# Antibody substitutions against a PilZ domain-containing protein

The target was a PilZ domain-containing protein from Erythrobacteraceae: MHTAEPRELRIKCRSRRGSSADLEVLDISIGGAMVESRGWTAEVGERVLVTLPGLSAQPAELVWKEDGRAGIAFEQPLHETVFDRFEALIFDR

The starting antibody Fv, numbered sequentially along each chain, was: VH: QVQLQESGPGLVKPSQTLSLTCSFSGFSLSTRGMGIGWIRQPSGKGLEWLAYINRKDYTDYNPSLKSRLTISKDTSKNQVSLKITSVTAADTAVYFCARTSLFTLLYWGQGTLVTVSS VL: DIQMTQSTSSLSASVGDRVTITCRASQRIKNQLAWYQQKPGKAVKLLIYYASYLRSGVPSRFSGSGSGTDYTLTISSLQQEDFATYFCQQNLDPTWTFGQGTKLEIK

Predicted starting complex, target first:
């Protein structure tokens, strides 16, 4: 019997101001991520660098923050094979 | 096999509270990246997003309806509920629940018709 | 809210035709757009995500394109089973919104 991944999937986000946060991923797509954002001080519209596990930093934009969550849009989509791997880890365990 | 099924009262009188239940199988809300959303469609009209809830009880509501909506879950029963207070004829629609993931609505229920009429 | 507009509410076409359905967002949405197919009595199906990526199992005659505010769904050679209503949806922000739908009918 397989269970969901035992650890939360997390990404590191760094704002232009240099603040860095390690944020739990609540949902991810080829084009962006929704993260738990409590305590992260980046502002909507800010360009951020997002480091997914096993990948180099990806430039992104903080699109919204609301009720302890934030939406991040990647400037370029994830490579399909990379996305398929994350999708499988998150949804088909 | 992922399945979702909506259940509701069929008919509700104006000013009352509409209660809907989404029962699902083939997945659990305890899984990362999972959520349940509610969408409605008035007859002959487009789709309207209503509400969302995930495994950590983060919720979203359509801002134009937020004051009337409450979404909640019972993970042990694989159910998500939506309540809409103070209904009017404008709330007459087919109501769908869907599994949300990948910023999309991957699996939808068949929908349940709710008519608001005196 | 980000408004999604499908300017054509109804389209008539024949089997074998190439069909294009358009969707316009009230602001740039960074390709954060999905297309859905709805048939009476059936569950709604996701066809396209991130503007141009085909969901597994969707026939290759379906394709999506566009950027910025203007997006299209194309069916390259229409089949009998493709007569349905098609909706676009933006997922850039948490208030997800849909276009009004384009009903594709037999000519």
């Amino acid at each position: 019997m397989h269970t969901a991944e035992p650890r939360e999937l997390r990404i590191k986000c760094r704002s232009r101001r240099g603040s860095s946060a390690d944020l739990e991923v609540l949902d991810i797509s080829i084009g962006g991520a929704m993260v738990e954002s409590r305590g992260w001080t980046a502002e909507v519209g800010e360009r951020v660098l997002v480091t997914l596990p096993g990948l180099s930093a990806q430039p992104a934009e903080l699109v919204w923050k609301e009720d302890g969550r934030a939406g991040i849009a990647f400037e370029q989509p994830l490579h399909e094979t990379v996305f398929d791997r994350f999708e499988a880890l998150i949804f088909d365990r | 096999q992922v399945q979702l099924q909506e259940s509701g009262p069929g008919l509700v009188k104006p000013s009352q509270t509409l209660s809907l239940t989404c029962s699902f199988s083939g997945f659990s809300l305890s899984t990362r990246g999972m959520g349940i959303g509610w969408i409605r469609q008035p007859s002959g009209k487009g789709l309207e997003w209503l509400a969302y809830i995930n495994r950590k009880d983060y919720t979203d509501y359509n801002p134009s309806l937020k004051s009337r909506l409450t979404i909640s879950k019972d993970t042990s029963k694989n159910q998500v509920s939506l309540k809409i207070t103070s209904v009017t004829a404008a709330d007459t629609a087919v109501y769908f629940c869907a599994r949300t993931s990948l910023f999309t609505l991957l699996y939808w229920g068949q929908g349940t018709l709710v008519t608001v009429s005196s | 809210d980000i408004q999604m507009t499908q300017s054509t509410s109804s389209l008539s076409a024949s089997v074998g035709d190439r069909v294009t359905i358009t969707c316009r967002a009230s602001q740039r949405i960074k390709n954060q757009l999905a297309w859905y197919q709805q048939k009476p009595g059936k569950a709604v199906k996701l066809l396209i995500y991130y503007a141009s990526y085909l969901r597994s199992g969707v026939p290759s005659r379906f394709s999506g394109s566009g950027s910025g505010t203007d997006y299209t769904l194309t069916i390259s050679s229409l089949q009998q089973e493709d007569f349905a209503t098609y909706f676009c949806q933006q997922n850039l922000d948490p208030t997800w919104t849909f276009g009004q739908g384009t009903k594709l009918e037999i000519k």

Every structure and outcome here is a model's prediction, and none has been tested by experiment.

## 1. Heavy Tyr58 to lysine

The starting design was our first template, meaning the best design so far. This round put lysine in place of heavy Tyr58, which lay against target Leu26, Glu36 and Arg69 and hydrogen-bonded to Glu36. When lysine was introduced, predicted binding was greatly weakened, and the template stayed. The variant could not be placed reliably, but a positive charge probably suited neither the leucine nor the arginine.

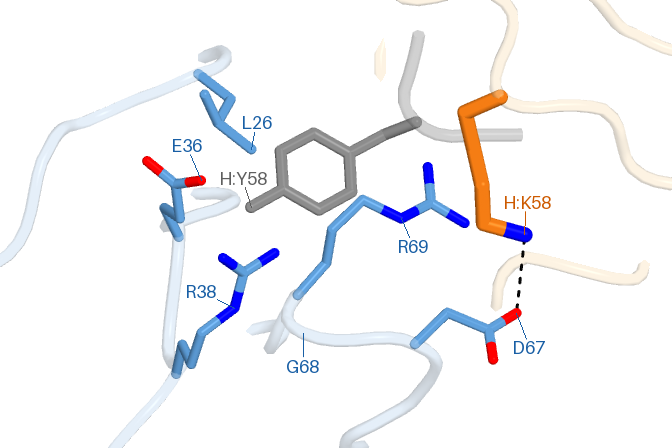
Lysine (orange) in place of heavy Tyr58 (gray), with target residues including Leu26, Glu36 and Arg69 in blue. In every panel, a dashed line is a polar contact in that particular model; a bond that most other predictions lack is treated as absent in the text.

## 2. Heavy Ser101 to threonine

Next came threonine in place of heavy Ser101, a CDR-H3 residue that only grazed target Asp27 and Phe91. In that event, affinity was expected to fall sharply, so serine remained. No dependable structure emerged. Threonine branches right beside the backbone, and the loop may have had no room for that.

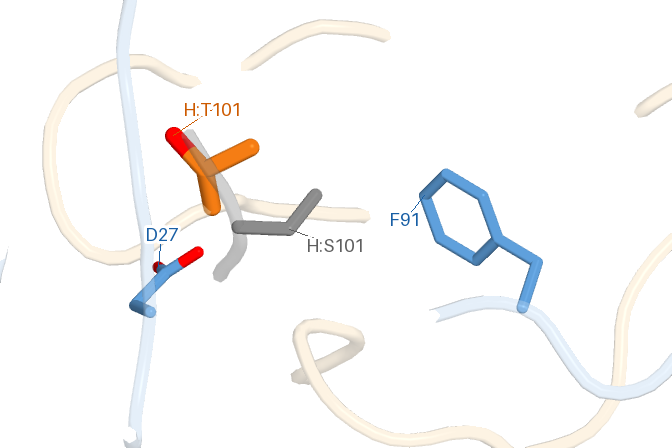
Threonine in place of heavy Ser101, near target Asp27 and Phe91.

## 3. Heavy Met34 to valine, heavy Tyr58 to isoleucine

Here valine went in place of heavy Met34, which touched target Phe91, and isoleucine in place of heavy Tyr58, beside target Leu26, Glu36 and Arg69. With both, computed binding came out about equal to the template's, and neither was kept. Valine made no lasting contact, while isoleucine lost Glu36 but held Leu26 and Arg69. That suggested packing mattered more at position 58 than the hydrogen bond, although the paired substitution blurred the comparison.

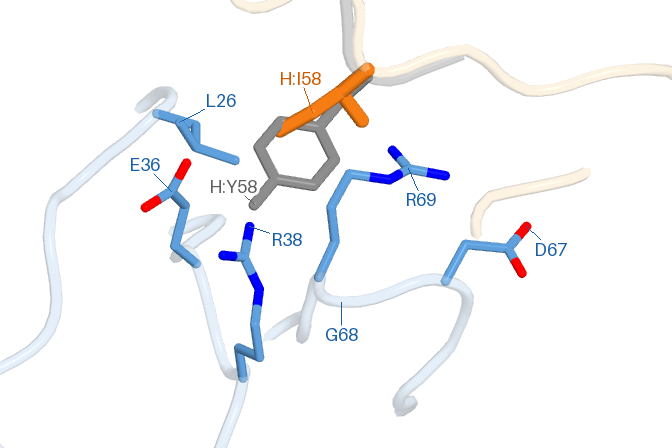
Isoleucine in place of heavy Tyr58, near target Leu26, Glu36 and Arg69.

## 4. Light Leu92 to phenylalanine

Light Leu92 rested on target Val63 and hydrogen-bonded through its backbone to target Trp64. In comparison to the template, the binder with phenylalanine in its place showed a loss of predicted affinity and was set aside. Both contacts survived, so they did not explain the loss. Elsewhere, heavy Asp60 came close to target Asp67, a possible source of repulsion.

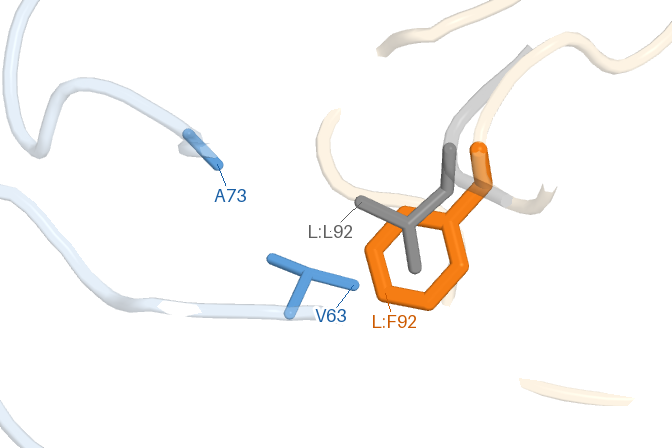
Phenylalanine in place of light Leu92, near target Val63 and Ala73.

## 5. Heavy Ser101 to glutamine

This round put glutamine in place of heavy Ser101, with its faint contact with target Asp27 and Phe91. When glutamine was introduced, modelled binding improved, and the variant became the template. Glutamine settled against Phe91 as heavy Met34 left it, and heavy Phe103 gained contact with target Ile28. A longer side chain, unbranched near the backbone, probably offered reach without threonine's crowding.

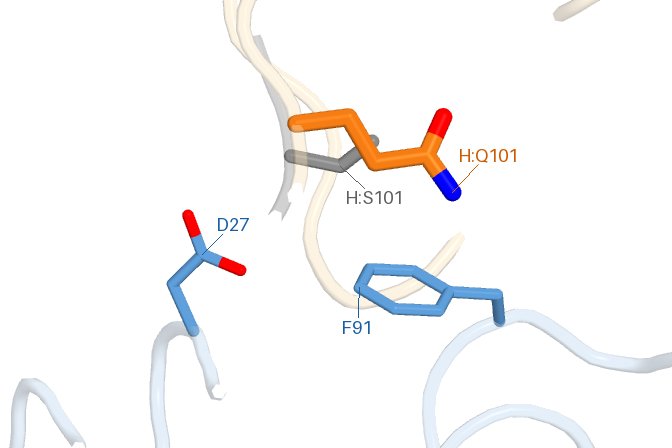
Glutamine in place of heavy Ser101, near target Asp27 and Phe91.

## 6. Heavy Asp60 to proline, light Pro94 to arginine

Proline went in place of heavy Asp60, which formed a salt bridge with target Arg69 near the like-charged target Glu66. Arginine also replaced light Pro94, which lay on target Trp64. Given this pair, affinity was expected to decrease, and the template stood.

Arginine kept Trp64 and bridged to Glu66, but proline made no steady contact, and heavy Tyr58 lost target Leu26 and Glu36. Those losses may have outweighed the new bridge, though neither substitution could be blamed alone.

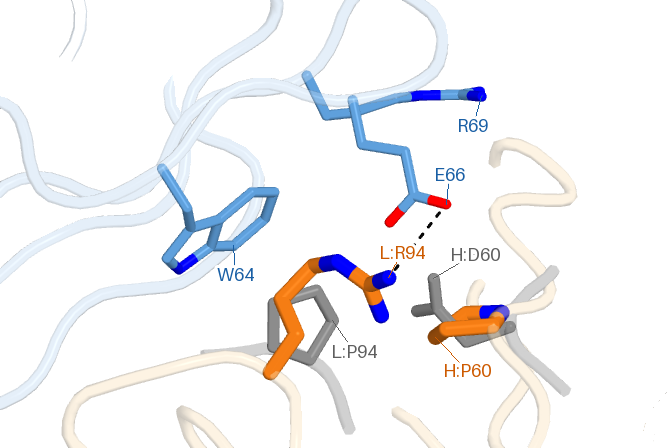
Arginine in place of light Pro94 and proline in place of heavy Asp60, near target Trp64, Glu66 and Arg69.

## 7. Light Pro94 to alanine

Then came alanine in place of light Pro94, the neighbour of target Trp64. With alanine, predicted binding came out level with the template's, and proline stayed. Alanine also lay against Trp64, so a small nonpolar side chain seemed sufficient.

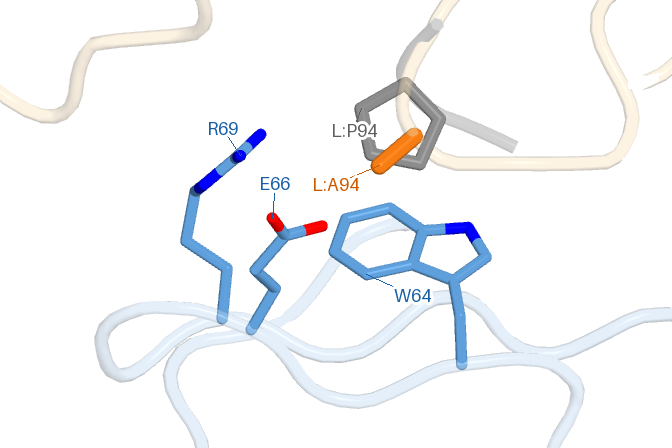
Alanine in place of light Pro94, near target Trp64, Glu66 and Arg69.

## 8. Light Lys30 to tyrosine

Light Lys30 formed a salt bridge with target Glu61. Compared with the template, the binder carrying tyrosine in its place showed a large loss of computed affinity and was dropped. Tyrosine hydrogen-bonded to Glu61 and pressed against it and target Val63 and Ala73. The added contact apparently could not replace the pairing of opposite charges.

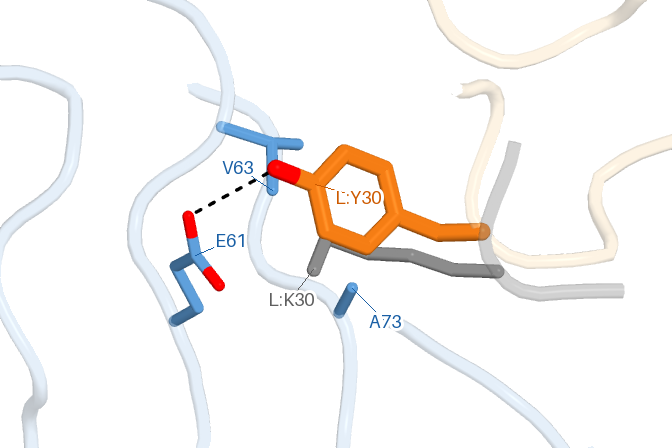
Tyrosine in place of light Lys30, near target Glu61, Val63 and Ala73.

## 9. Heavy Asp60 to serine

This time serine went in place of heavy Asp60, which paired with target Arg69 close to target Glu66. When serine entered the template, predicted binding weakened, so aspartate was retained. Serine only brushed Arg69. The salt bridge seemed worth more than relief from the nearby negative charge, a reading that also fitted round 6.

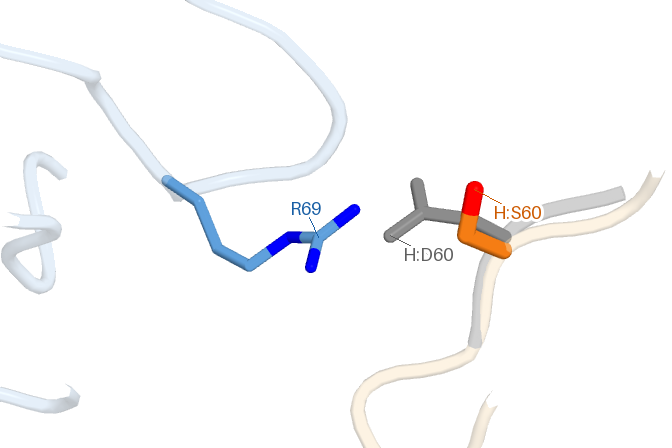
Serine in place of heavy Asp60, near target Arg69.

## 10. Heavy Arg55 to phenylalanine

Next was phenylalanine in place of heavy Arg55, the salt-bridge partner of target Glu24. Following this substitution, affinity was expected to increase, and the variant became the template. The ring lay against target Leu26. In CDR-H3, heavy Gln101 gained a hydrogen bond to the backbone of target Ile28, while heavy Phe103 lost its hold on target Asp27. Covering the nonpolar leucine probably repaid the lost bridge, though the loop's shifts may have contributed.

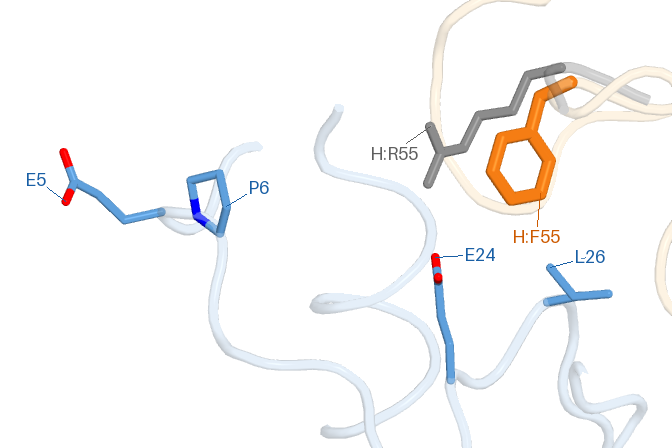
Phenylalanine in place of heavy Arg55, near target Glu24 and Leu26.

## 11. Heavy Thr31 to glutamine, heavy Arg32 to leucine

Glutamine went in place of heavy Thr31, which touched target Arg93. Leucine also replaced heavy Arg32, which lay on target Ile90 and hydrogen-bonded to the backbone of target Arg7. With both, modelled binding came out about the same, and the template was unchanged. Glutamine scarcely reached Arg93, and leucine kept only Ile90. The lost contacts were perhaps minor, or offset as heavy Phe103 regained its backbone hydrogen bond to target Asp27.

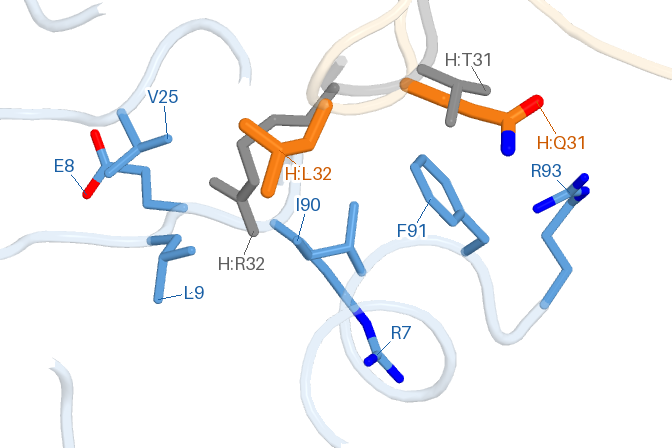
Glutamine and leucine in place of heavy Thr31 and Arg32, near target Arg7, Ile90 and Arg93.

## 12. Light Tyr50 to aspartate

Light Tyr50 covered target Ile30, Gly31 and Pro77. In comparison to the template, the binder with aspartate in its place lost predicted affinity and went no further. Aspartate hydrogen-bonded to target Ser29 and the backbone of Ile30, but the packing was gone. This largely nonpolar patch probably preferred a broad ring to a charge that is costly to remove from water.

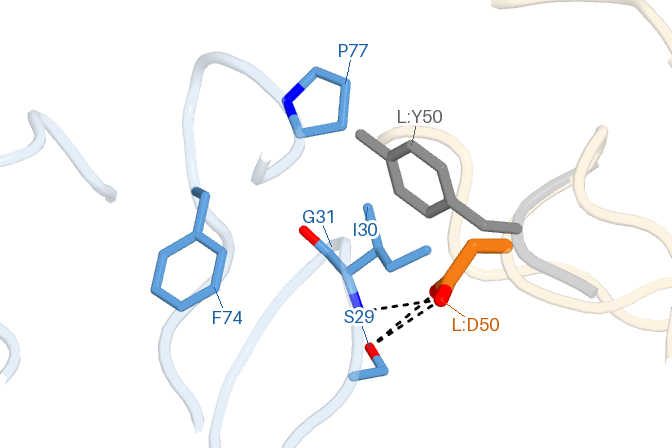
Aspartate in place of light Tyr50, near target Ser29, Ile30, Gly31 and Pro77.

## 13. Heavy Tyr58 to aspartate

Here aspartate went in place of heavy Tyr58, still against target Leu26, Glu36 and Arg69. When it was introduced, computed binding weakened, and tyrosine stayed. Aspartate touched only Arg69, without forming a salt bridge. Both charges had now fared poorly where isoleucine seemed tolerated, pointing to a need for uncharged bulk over Leu26.

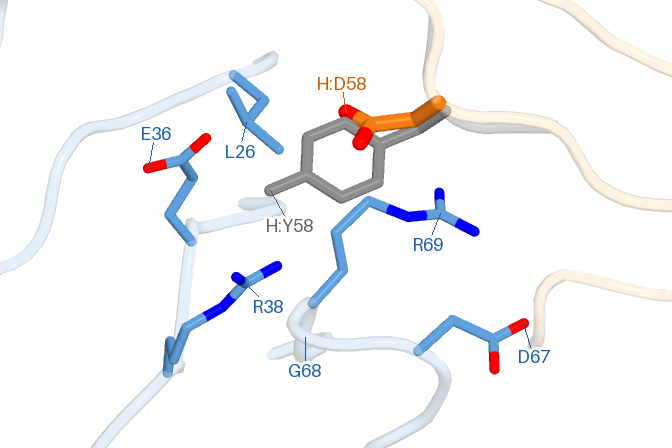
Aspartate in place of heavy Tyr58, near target Leu26, Glu36 and Arg69.

## 14. Heavy Phe103 to tyrosine, light Gln32 to phenylalanine

This round put tyrosine in place of heavy Phe103, which touched target Met34 and Trp64, and phenylalanine in place of light Gln32, which hydrogen-bonded to the backbone of target Gly31. In the event of both substitutions, affinity was expected to rise, and the pair entered the template.

Tyrosine kept target Met34 and hydrogen-bonded to target Arg69, while phenylalanine spread over target Gly31, Gly32 and Ala73. Heavy Gly33 also gained a backbone-to-backbone hydrogen bond with target Leu26. The added hydroxyl, the ring lying over small residues, or both may have helped, as neither was tried alone.

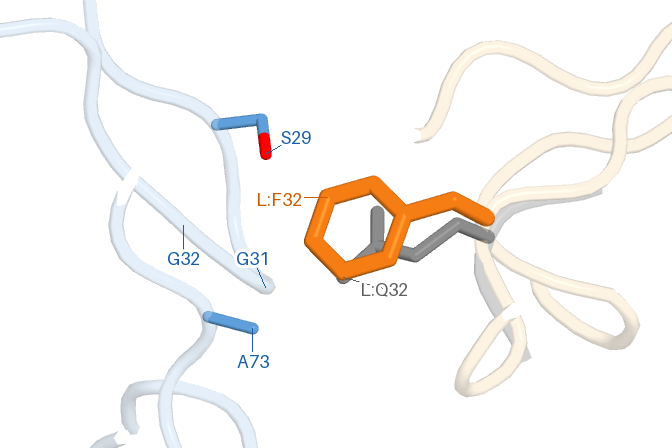
Phenylalanine in place of light Gln32, near target Gly31, Gly32 and Ala73.

## 15. Light Phe32 to histidine

Then came histidine in place of light Phe32, over target Gly31, Gly32 and Ala73. With histidine, predicted binding came out about equal to the template's, and phenylalanine remained. Histidine kept Ala73 and hydrogen-bonded to the backbone of Gly31, plausibly trading some packing for a polar contact of similar worth.

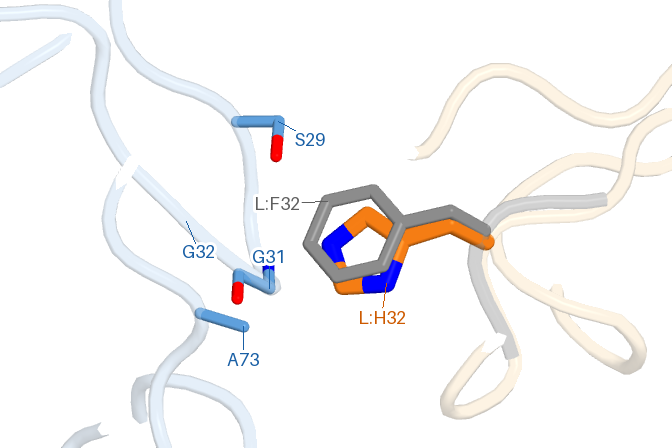
Histidine in place of light Phe32, near target Gly31, Gly32 and Ala73.

## 16. Heavy Arg99 to tyrosine

Heavy Arg99 made only glancing contact with target Arg93. Relative to the template, the binder carrying tyrosine in its place showed essentially no change in modelled affinity and was not adopted. Tyrosine leaned on Arg93 while heavy Met34 let go of it, so one contact may simply have replaced another.

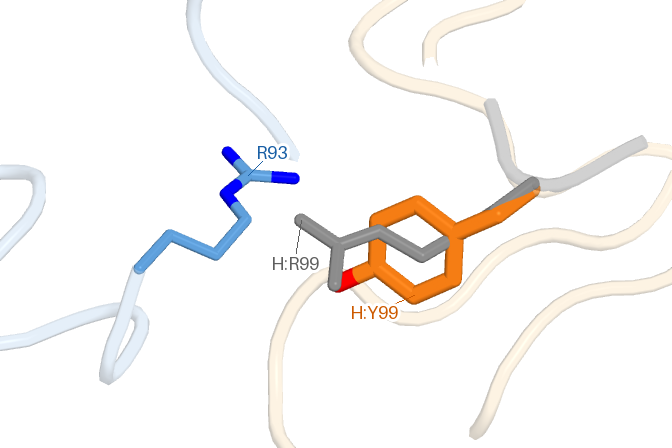
Tyrosine in place of heavy Arg99, near target Arg93.

## 17. Light Leu92 to methionine

Methionine went in place of light Leu92, which touched target Val63 and hydrogen-bonded to target Trp64. When it was introduced, predicted binding was left essentially unchanged, and leucine stayed. The backbone hydrogen bond persisted without the Val63 contact. That packing seemed dispensable, and a flexible chain perhaps fitted more easily than the rigid ring of round 4.

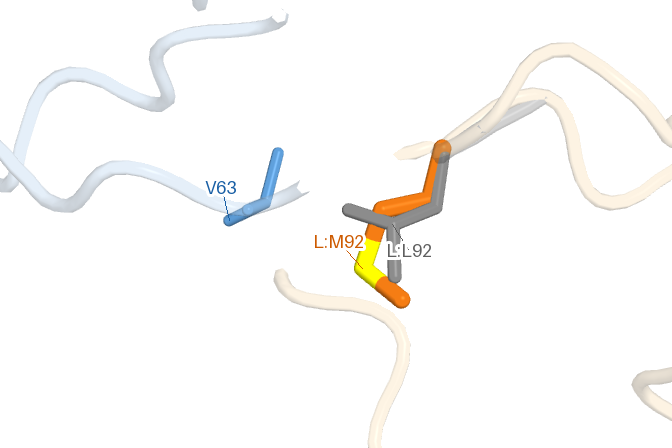
Methionine in place of light Leu92, near target Val63.

## 18. Heavy Gln101 to valine, light Phe32 to proline

Valine went in place of heavy Gln101, which by now touched target Arg93 and hydrogen-bonded to target Glu87 and the backbone of target Ile28. Proline also replaced light Phe32, over target Gly31, Gly32 and Ala73. Given both, affinity was expected to drop steeply, and the template stood.

The complex could not be modelled with confidence. Valine branches like threonine and lacks glutamine's amide, while proline removes the aromatic ring and constrains the backbone, so either could have been responsible.

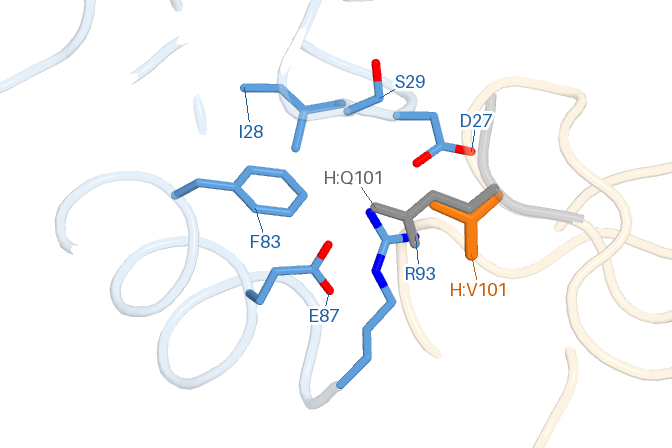
Valine in place of heavy Gln101, laid onto the template's pose near target Ile28, Glu87 and Arg93.

## What this target wanted from a binder

The best design overall came from round 14 and was predicted to bind far better than the start. It carried heavy Phe55, Gln101 and Tyr103, together with light Phe32.

Its sequence was: VH: QVQLQESGPGLVKPSQTLSLTCSFSGFSLSTRGMGIGWIRQPSGKGLEWLAYINFKDYTDYNPSLKSRLTISKDTSKNQVSLKITSVTAADTAVYFCARTQLYTLLYWGQGTLVTVSS VL: DIQMTQSTSSLSASVGDRVTITCRASQRIKNFLAWYQQKPGKAVKLLIYYASYLRSGVPSRFSGSGSGTDYTLTISSLQQEDFATYFCQQNLDPTWTFGQGTKLEIK

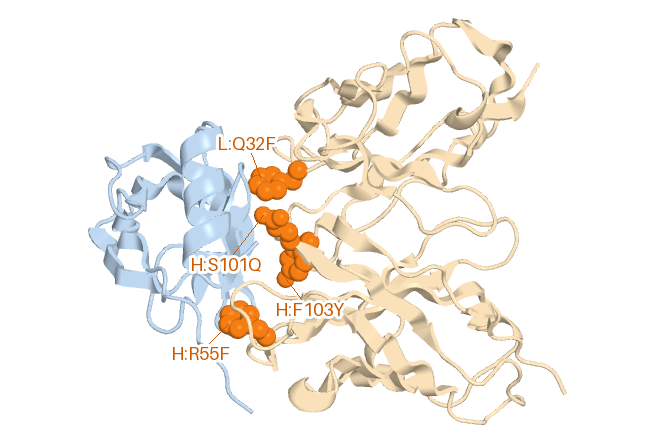
The whole final complex, with the target pale blue, the binder pale orange and the side chains that differ from the start as orange spheres.

So what should we take away? On the heavy chain, the predictions favored uncharged bulk at 55 and 58 over target Leu26, aspartate at 60 facing target Arg69, and glutamine's long polar side chain at 101. On the light chain, they favored lysine at 30 opposite target Glu61, tyrosine at 50 over target Ile30 and Pro77, and leucine or methionine at 92. Heavy Tyr103 and light Phe32 were favored as a pair, with histidine serving about as well at light 32.

They disfavored a charge at heavy 58, branching next to the backbone at heavy 101, aspartate at light 50, phenylalanine at light 92, and giving up the salt bridges of light 30 or heavy 60. The bridge at heavy 55, by contrast, was worth trading for a ring on the target's nonpolar surface.